# Editing a minibinder against an aminoglycoside acetyltransferase

A tyrosine in a loop of aminoglycoside 6'-N-acetyltransferase from *Companilactobacillus* was the landmark of this target's site. The starting design, an 85-residue minibinder, surrounded it with side chains from loop, helix and strand. All structures and binding outcomes here were computed, and none was measured.

Target sequence: MPKMAEALLVIDMQKALQYSYNFNDLINNINHRIDEYRQANLPIIFIQHHDQDLERDSDLWQLSDKLDRKDDDRIVEKTHPNAFYKTDLEKVLKDNGIKTIEICGAQTEYCCNATIIMAHGLGYKIIMEHDMTTTFDNNYMIAENTISFFENIWDQKYVTFQ

Starting binder: MIEDLIEDVKVEPVENPEEMLRFYKRRFERHGIVLLSPSEVSDEEIASYLSGFGDNVLIKRVNNLYRVFAVSDGKLEAFRIKRRE

Co-folded model of the target and the binder:
């Protein structure tokens, strides 16, 4: 089985999320994965969210400065949790013949979950490593538990973990 | 002491800590996160501690913890406080 998918999707690793659980460690782990995809000459696609609370072109909207992004990496902008909804994402994937994707980023229960579920419903194969998403503490659970909870939901139903 | 209850302290370089705190307030509320004022915290010692941040604090209850974001001395701090009861 392949160690990498055909593309790496990096969801919403933006300055606004700097205080999410383990954000700096997650960035380091994502950068390591990015390096593996670059060495394999496989595409990396960054997803960047904006809405009425996180305005496009604001400082907090910017991708984290610590993220190993190059100027020619594709950025897909979105306005809803589902990264396919009203975006170019599916066109980008189809134009490059991509049928298997790897997903990481933030927030676990929002944009990551919505995008994973939609990608599966559209027929994509999804792989992930454990602990490659993050979120904030919410009304119900500390972030660590939310991450574990959603990974259990995704495992073998939507995502192949490795 | 309150300091013994504090966990997971995070302080990061932030260009505008007050703006980030206001963003978190709006975003959390839009996501249905219940935010407390210090006066809504039942532990008097914890409430008194959090009141020290004035309006520059966000507090959310998570099971046996309070998750706190606070601006003090021009810095945004995030931490968890263990609840005693």
């Amino acid at each position: 089985m392949p160690k990498m998918a055909e593309a790496l999707l990096v969801i919403d690793m933006q300055k606004a999320l700097q205080y999410s659980y383990n954000f700096n460690d997650l960035i380091n782990n994502i950068n390591h994965r990015i390096d593996e995809y670059r060495q394999a000459n496989l595409p990396i696609i960054f997803i960047q969210h904006h809405d009425q609370d996180l305005e496009r072109d604001s400082d907090l909207w910017q991708l984290s400065d610590k993220l190993d992004r190059k100027d020619d990496d594709r950025i897909v902008e979105k306005t809803h949790p589902n990264a396919f909804y009203k975006t170019d994402l599916e066109k980008v994937l189809k134009d490059n013949g991509i049928k298997t994707i790897e997903i990481c980023g933030a927030q676990t229960e929002y944009c990551c979950n919505a995008t994973i579920i939609m990608a599966h419903g559209l027929g994509y194969k999804i792989i992930m490593e454990h602990d490659m998403t993050t979120t904030f503490d919410n009304n119900y659970m500390i972030a660590e538990n939310t991450i574990s909870f959603f990974e259990n939901i995704w495992d073998q139903k939507y995502v192949t973990f490795q | 002491m309150i300091e013994d209850l504090i966990e997971d302290v995070k302080v990061e370089p932030v260009e505008n800590p007050e703006e980030m705190l206001r963003f978190y307030k709006r975003r959390f509320e839009r996501h249905g996160i219940v935010l407390l004022s210090p006066s809504e915290v039942s532990d008097e010692e914890i409430a008194s501690y959090l009141s020290g941040f004035g309006d520059n604090v966000l507090i959310k209850r998570v099971n046996n913890l309070y998750r706190v974001f606070a601006v003090s001395d021009g810095k945004l701090e995030a931490f968890r406080i263990k609840r005693r009861e």

Besides that residue, Tyr19, the target offered the aromatic ring of Phe136, an acidic loop around Asp53, and a loop running from Asp137 to Ile142. Each variant carried one binder edit and was compared with the parent sequence, the best design up to that point.

## Glu3 to Ser

Glu3, in a loop near the binder's N-terminus, made no steady contact with the target. Its replacement by serine was predicted to be tolerated. Serine made no steady contact either, so the lost charge probably mattered little. The parent sequence was kept.

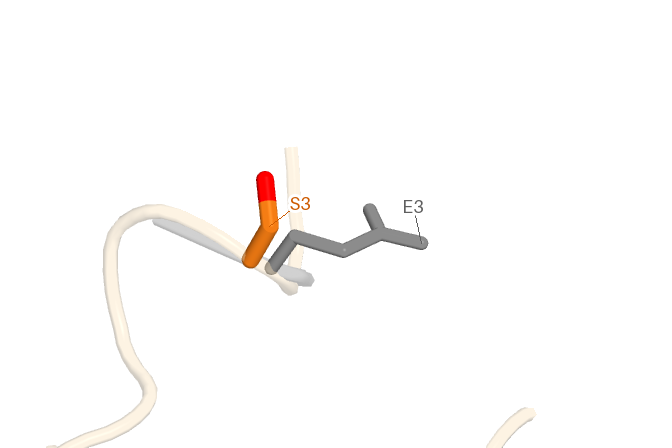
Glu3 to Ser, with the old side chain gray and the new one orange; target residues, blue in the close-ups, are too distant to appear here. Only one of the repeated predictions is pictured each time, with dashes for its possible hydrogen bonds; the text counts only contacts that most of the models share.

## Tyr24 to Ser

Tyr24, on the binder's first helix, packed against target Tyr19 and Phe136 and hydrogen-bonded to the backbone of target Ala16 and Tyr19. The calculation strongly disfavored serine, and the edit was dropped. Ser24 had no steady target contact, although binder Met20 gained one with target Leu60. So small a side chain probably left the space beside the aromatic rings unfilled.

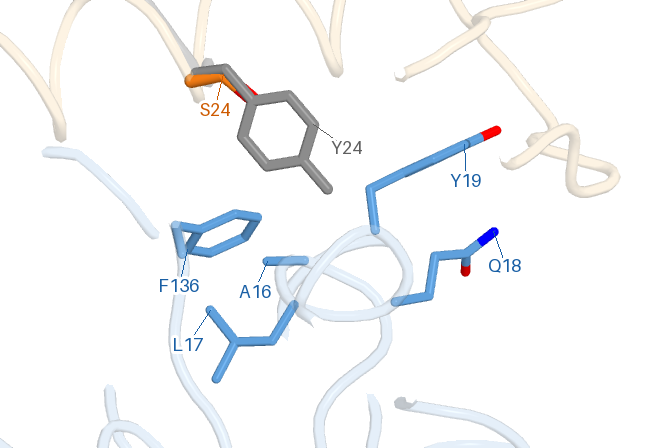
Tyr24 to Ser beside target Ala16, Tyr19 and Phe136.

## Tyr24 to Val

The same tyrosine, with its ring packing and hydrogen bonds, was next exchanged for valine. This was predicted to be severely damaging and was discarded. Val24 made no steady contact. Binder Glu19 and Met20 reached target Leu60, and binder Lys60 bonded to the backbone of target Asn138, without making up the loss. Valine is nonpolar but was probably too short.

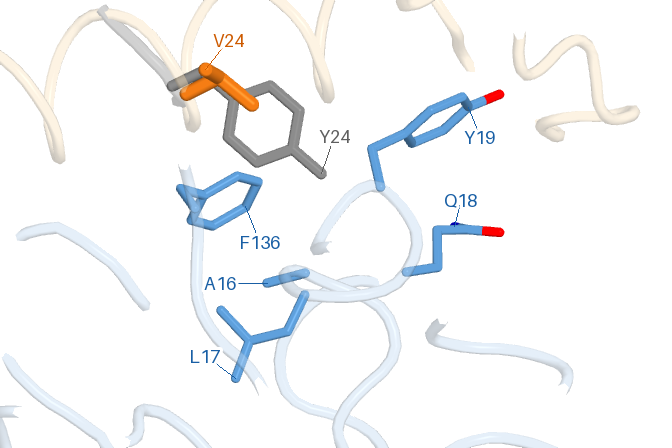
Tyr24 to Val beside target Ala16, Tyr19 and Phe136.

## Glu12 to Ser

Glu12, in a binder loop, lay against target Tyr19, bonded to it through the backbone, and also hydrogen-bonded to target Asn24. Serine was disfavored by the calculation and was not kept. Only the backbone bond survived. Removing the carboxylate, with its negative charge, may have been the cause.

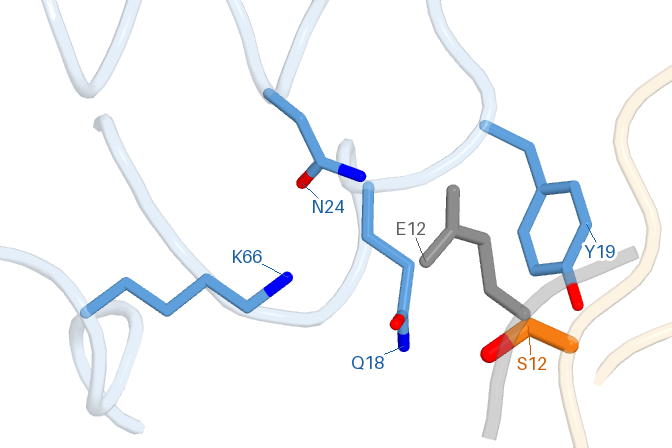
Glu12 to Ser near target Gln18, Tyr19, Asn24 and Lys66.

## Glu12 to Asp

Aspartate was then tried in place of the glutamate that contacted target Tyr19 and Asn24. The calculation registered little difference, and the parent sequence stayed. Asp12 retained both hydrogen bonds but gave up the packing on Tyr19, suggesting that the acidic group mattered more than side-chain length.

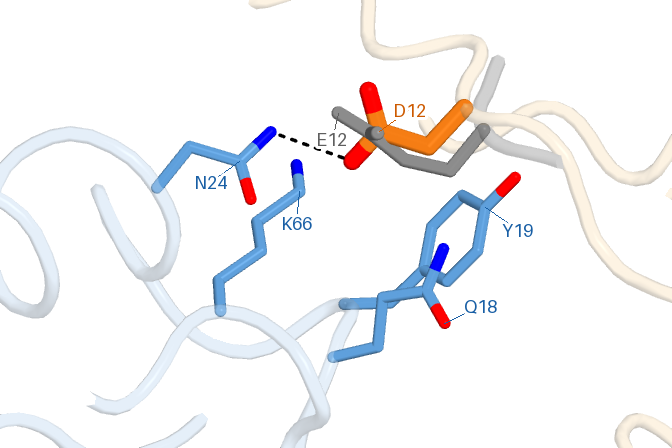
Glu12 to Asp near target Gln18, Tyr19, Asn24 and Lys66.

## Phe69 to Tyr

Phe69, on the binder's second strand, rested against target Tyr19 and Phe136. Adding a hydroxyl to make tyrosine was predicted to be advantageous, and this variant became the parent sequence.

Tyr69 only grazed those rings, so its own contacts did not explain the gain. Elsewhere, the backbone hydrogen bond to target Asn139 from binder Gly32 gave way to one from binder Arg61. Binder Val62 met target Asn138, while binder Lys60 stopped packing on target Asp137. The binder may have settled differently against this loop.

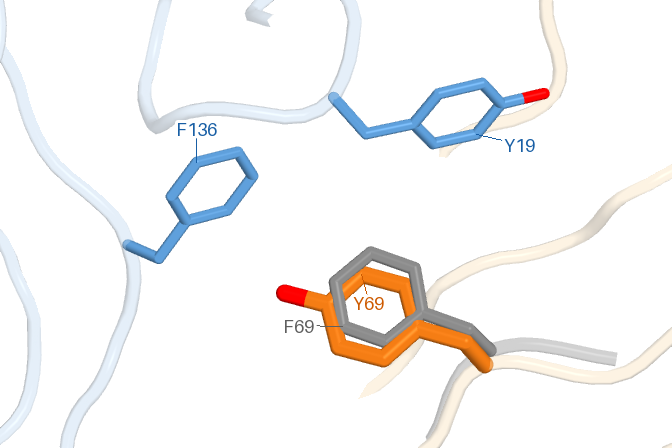
Phe69 to Tyr beside target Tyr19 and Phe136.

## Arg67 to Ser

Arg67, also on the second strand, packed against target Asp137 and formed a salt bridge with it. Serine was predicted to be tolerated but was not adopted. Ser67 still touched Asp137 and hydrogen-bonded to it, while binder Val62 lost contact with target Asn138. A neutral donor apparently sufficed, perhaps because binder Arg80 also paired with this aspartate.

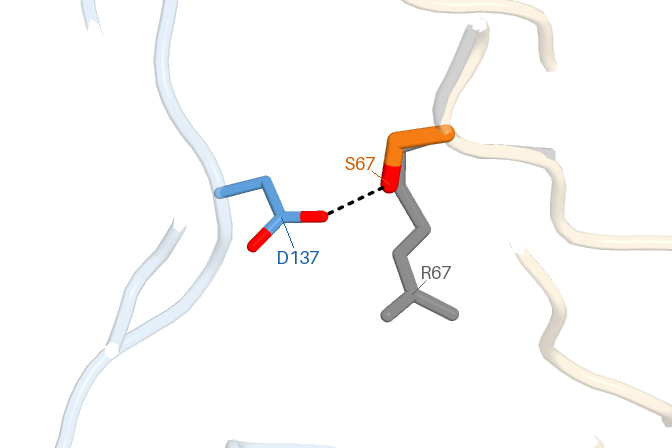
Arg67 to Ser beside target Asp137.

## Arg30 to Trp

From the binder's first helix, Arg30 lay against target Gln52 and Asp53 and made a salt bridge to the latter. The calculation disfavored tryptophan, so arginine stayed. Trp30 merely brushed Asp53. A rigid, uncharged ring was probably a poor match for this polar, acidic loop.

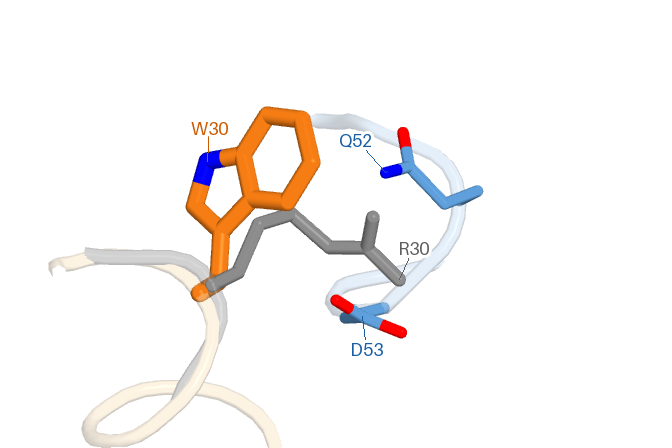
Arg30 to Trp beside target Gln52 and Asp53.

## Lys60 to Ile

In the parent sequence, Lys60 on the binder's first strand hydrogen-bonded to the backbone of target Asp137. The change to isoleucine was favored by the calculation and was carried forward alongside Tyr69.

Ile60 packed against target Asn138 and Asn139, and binder Val62 also reached Asn139. Farther away, binder Lys10 and Arg26 regained hydrogen bonds to the backbone of target Gln18 and Asp53, respectively. Beta-branched residues suit strands, and even polar loops offer surface to pack against, so isoleucine may have fitted more snugly than flexible lysine.

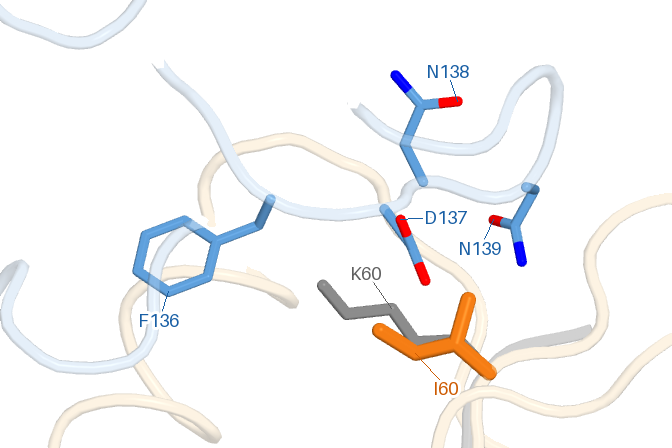
Lys60 to Ile beside target Phe136, Asp137, Asn138 and Asn139.

## Tyr24 to Leu

Binder Tyr24 still packed on target Tyr19 and Phe136 and bonded to the target backbone when leucine was tried. The variant was predicted to bind about as well as the parent sequence, which was retained.

Leu24 lost the hydrogen bonds but reached Phe136. Binder Met20 gained contacts with target Ala16, Gln18 and Leu60, while binder Glu12 lost its packing on Gln18. Leucine's bulk may have supplied what serine and valine lacked, although those were tested in an earlier parent sequence, so size was not the only difference.

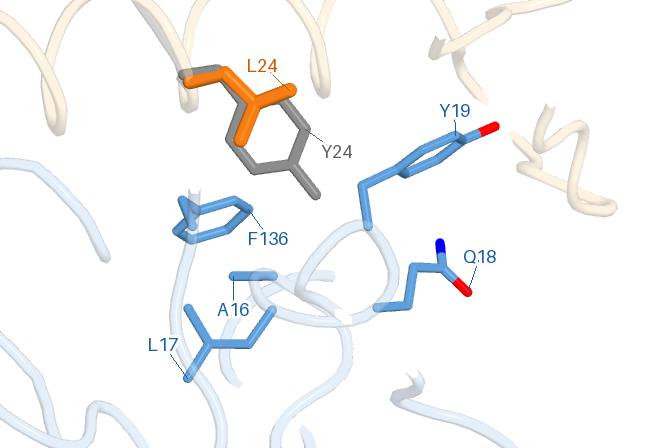
Tyr24 to Leu beside target Ala16, Gln18, Tyr19 and Phe136.

## Arg26 to Ala

Arg26, on the binder's first helix, held target Asp53 through a salt bridge and a hydrogen bond to its backbone. Truncation to alanine proved neutral in the calculation and was not kept. Ala26 packed on Asp53, binder Arg30 stopped doing so, and binder Glu19 touched target Leu60. The remaining charge of Arg30 may have made that of Arg26 dispensable.

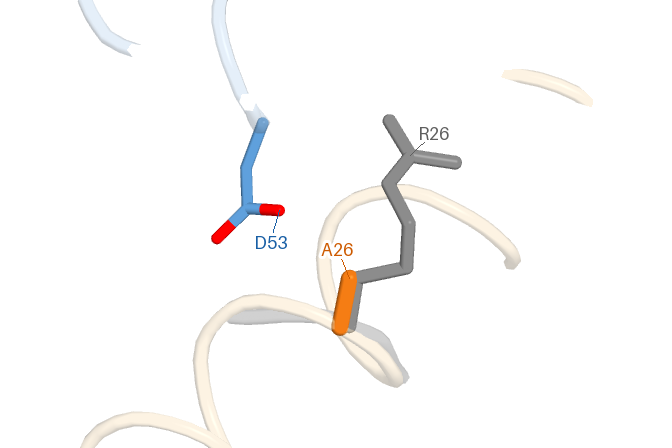
Arg26 to Ala beside target Asp53.

## His31 to Met

His31, at the end of the same helix, packed against target Tyr110. Methionine was predicted to be tolerated, and the parent sequence stood. Met31 preserved that contact, suggesting that a flexible nonpolar chain could substitute for the ring. Binder Met20 gained target Ala16 and Leu60 as partners, while binder Arg26 lost its bond to the backbone of target Asp53.

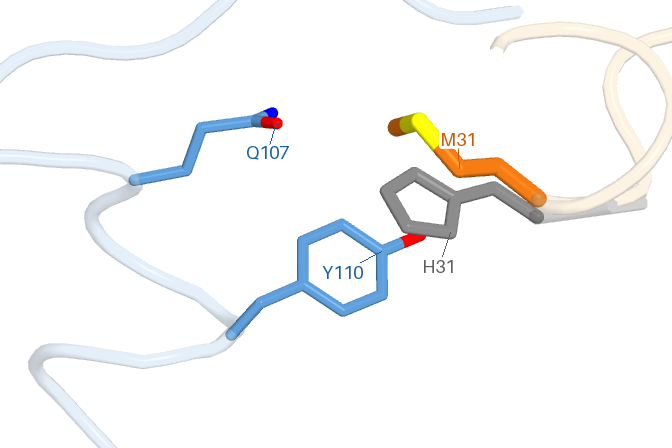
His31 to Met near target Gln107 and Tyr110.

## Tyr24 to Ile

Isoleucine was also substituted for binder Tyr24, which contacted target Ala16, Tyr19 and Phe136. The calculation neither favored nor disfavored it, and tyrosine remained.

Ile24 made only glancing contact with Tyr19. Binder Met20 reached target Ala16 and Leu60, and binder Glu19 also met Leu60, while binder Ile60 and Val62 lost target Asn139. These contacts did not clearly explain why isoleucine fared so differently from valine. Its extra carbon, the newer parent sequence, or both could have contributed.

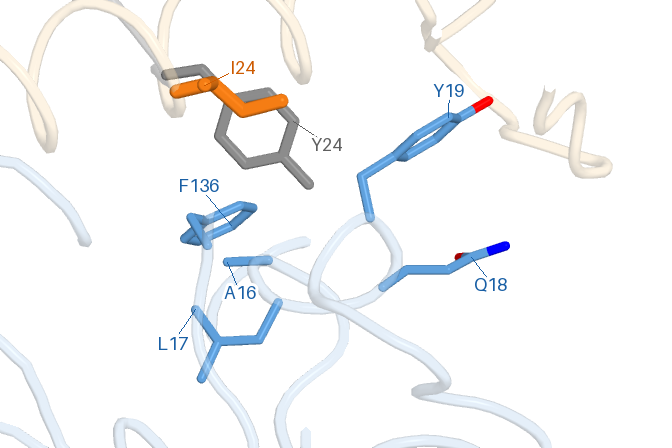
Tyr24 to Ile beside target Ala16, Tyr19 and Phe136.

## Glu12 to Asp, revisited

Binder Glu12 now packed on target Gln18 as well as Tyr19, and still hydrogen-bonded to Tyr19 and target Asn24. Aspartate was again predicted to be tolerated and was not adopted. This time it lost those bonds and scarcely touched Gln18. The bonds therefore seemed dispensable here, and negative charge, which serine lacked, may better explain the pattern, possibly through attraction to nearby target Lys66.

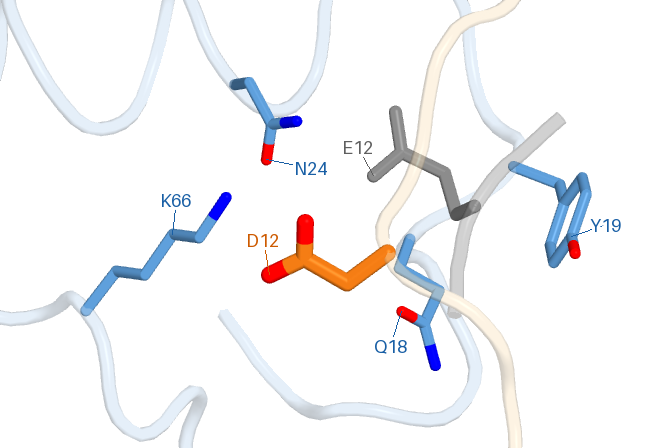
Glu12 to Asp near target Gln18, Tyr19, Asn24 and Lys66.

## Arg80 to Tyr

Arg80, on the binder's third strand, formed salt bridges with target Asp137 and Glu144 and packed on target Ile142. Tyrosine left the predicted binding about level, so the parent sequence was kept. Tyr80 hydrogen-bonded to Asp137 and packed against it and Ile142, which plausibly offset the lost salt bridges. Binder Leu65 lost contact with Ile142, and binder Glu19 met target Leu60.

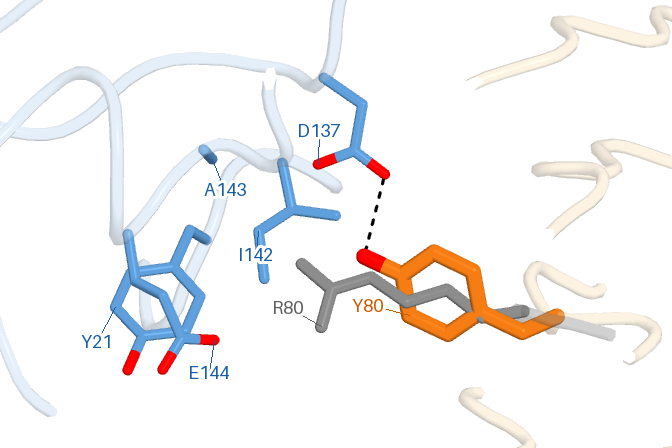
Arg80 to Tyr near target Asp137, Ile142 and Glu144.

## What this target wants from a binder

The best design combined Phe69 to Tyr with Lys60 to Ile. The calculation strongly favored it over the starting design and modelled its interface with confidence.

Final binder: MIEDLIEDVKVEPVENPEEMLRFYKRRFERHGIVLLSPSEVSDEEIASYLSGFGDNVLIIRVNNLYRVYAVSDGKLEAFRIKRRE

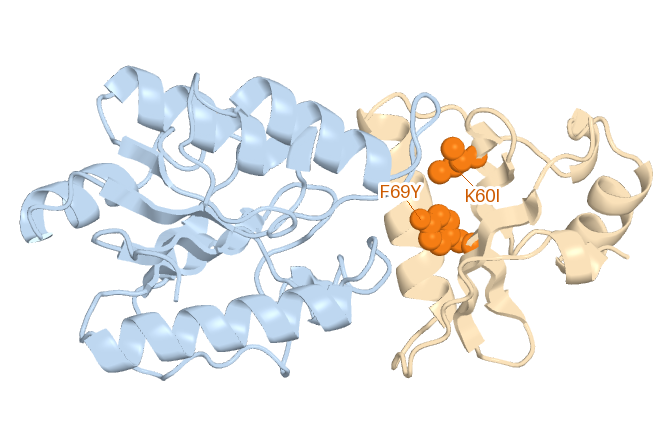
The final complex, with the target pale blue, the binder pale orange, and the side chains that differ from the start as orange spheres.

The predictions favored a large side chain at binder position 24, facing target Tyr19 and Phe136. Tyrosine served there, leucine and isoleucine were tolerated in the later parent sequence, and serine and valine were strongly disfavored in the starting one. Tyrosine was preferred to phenylalanine at binder position 69, for unclear reasons, and isoleucine to lysine at position 60, against target Asn138 and Asn139.

The calculation also favored an acidic residue over serine at binder position 12, and arginine over tryptophan at position 30, opposite target Asp53. Binder positions 3, 26, 31, 67 and 80 each accepted the single alternative tried, so not every salt bridge appeared necessary.

Other parts of the modelled interface were never edited, including binder Lys10, Val14, Met20, Leu76 and Ala78 around target Tyr19, binder Phe23 against target Leu54 and Leu60, and binder Val62 against target Met141 and Ile142. Among the edits tested, the predictions argued most firmly against a small side chain at binder position 24, followed by loss of the acid at 12 or a tryptophan at 30.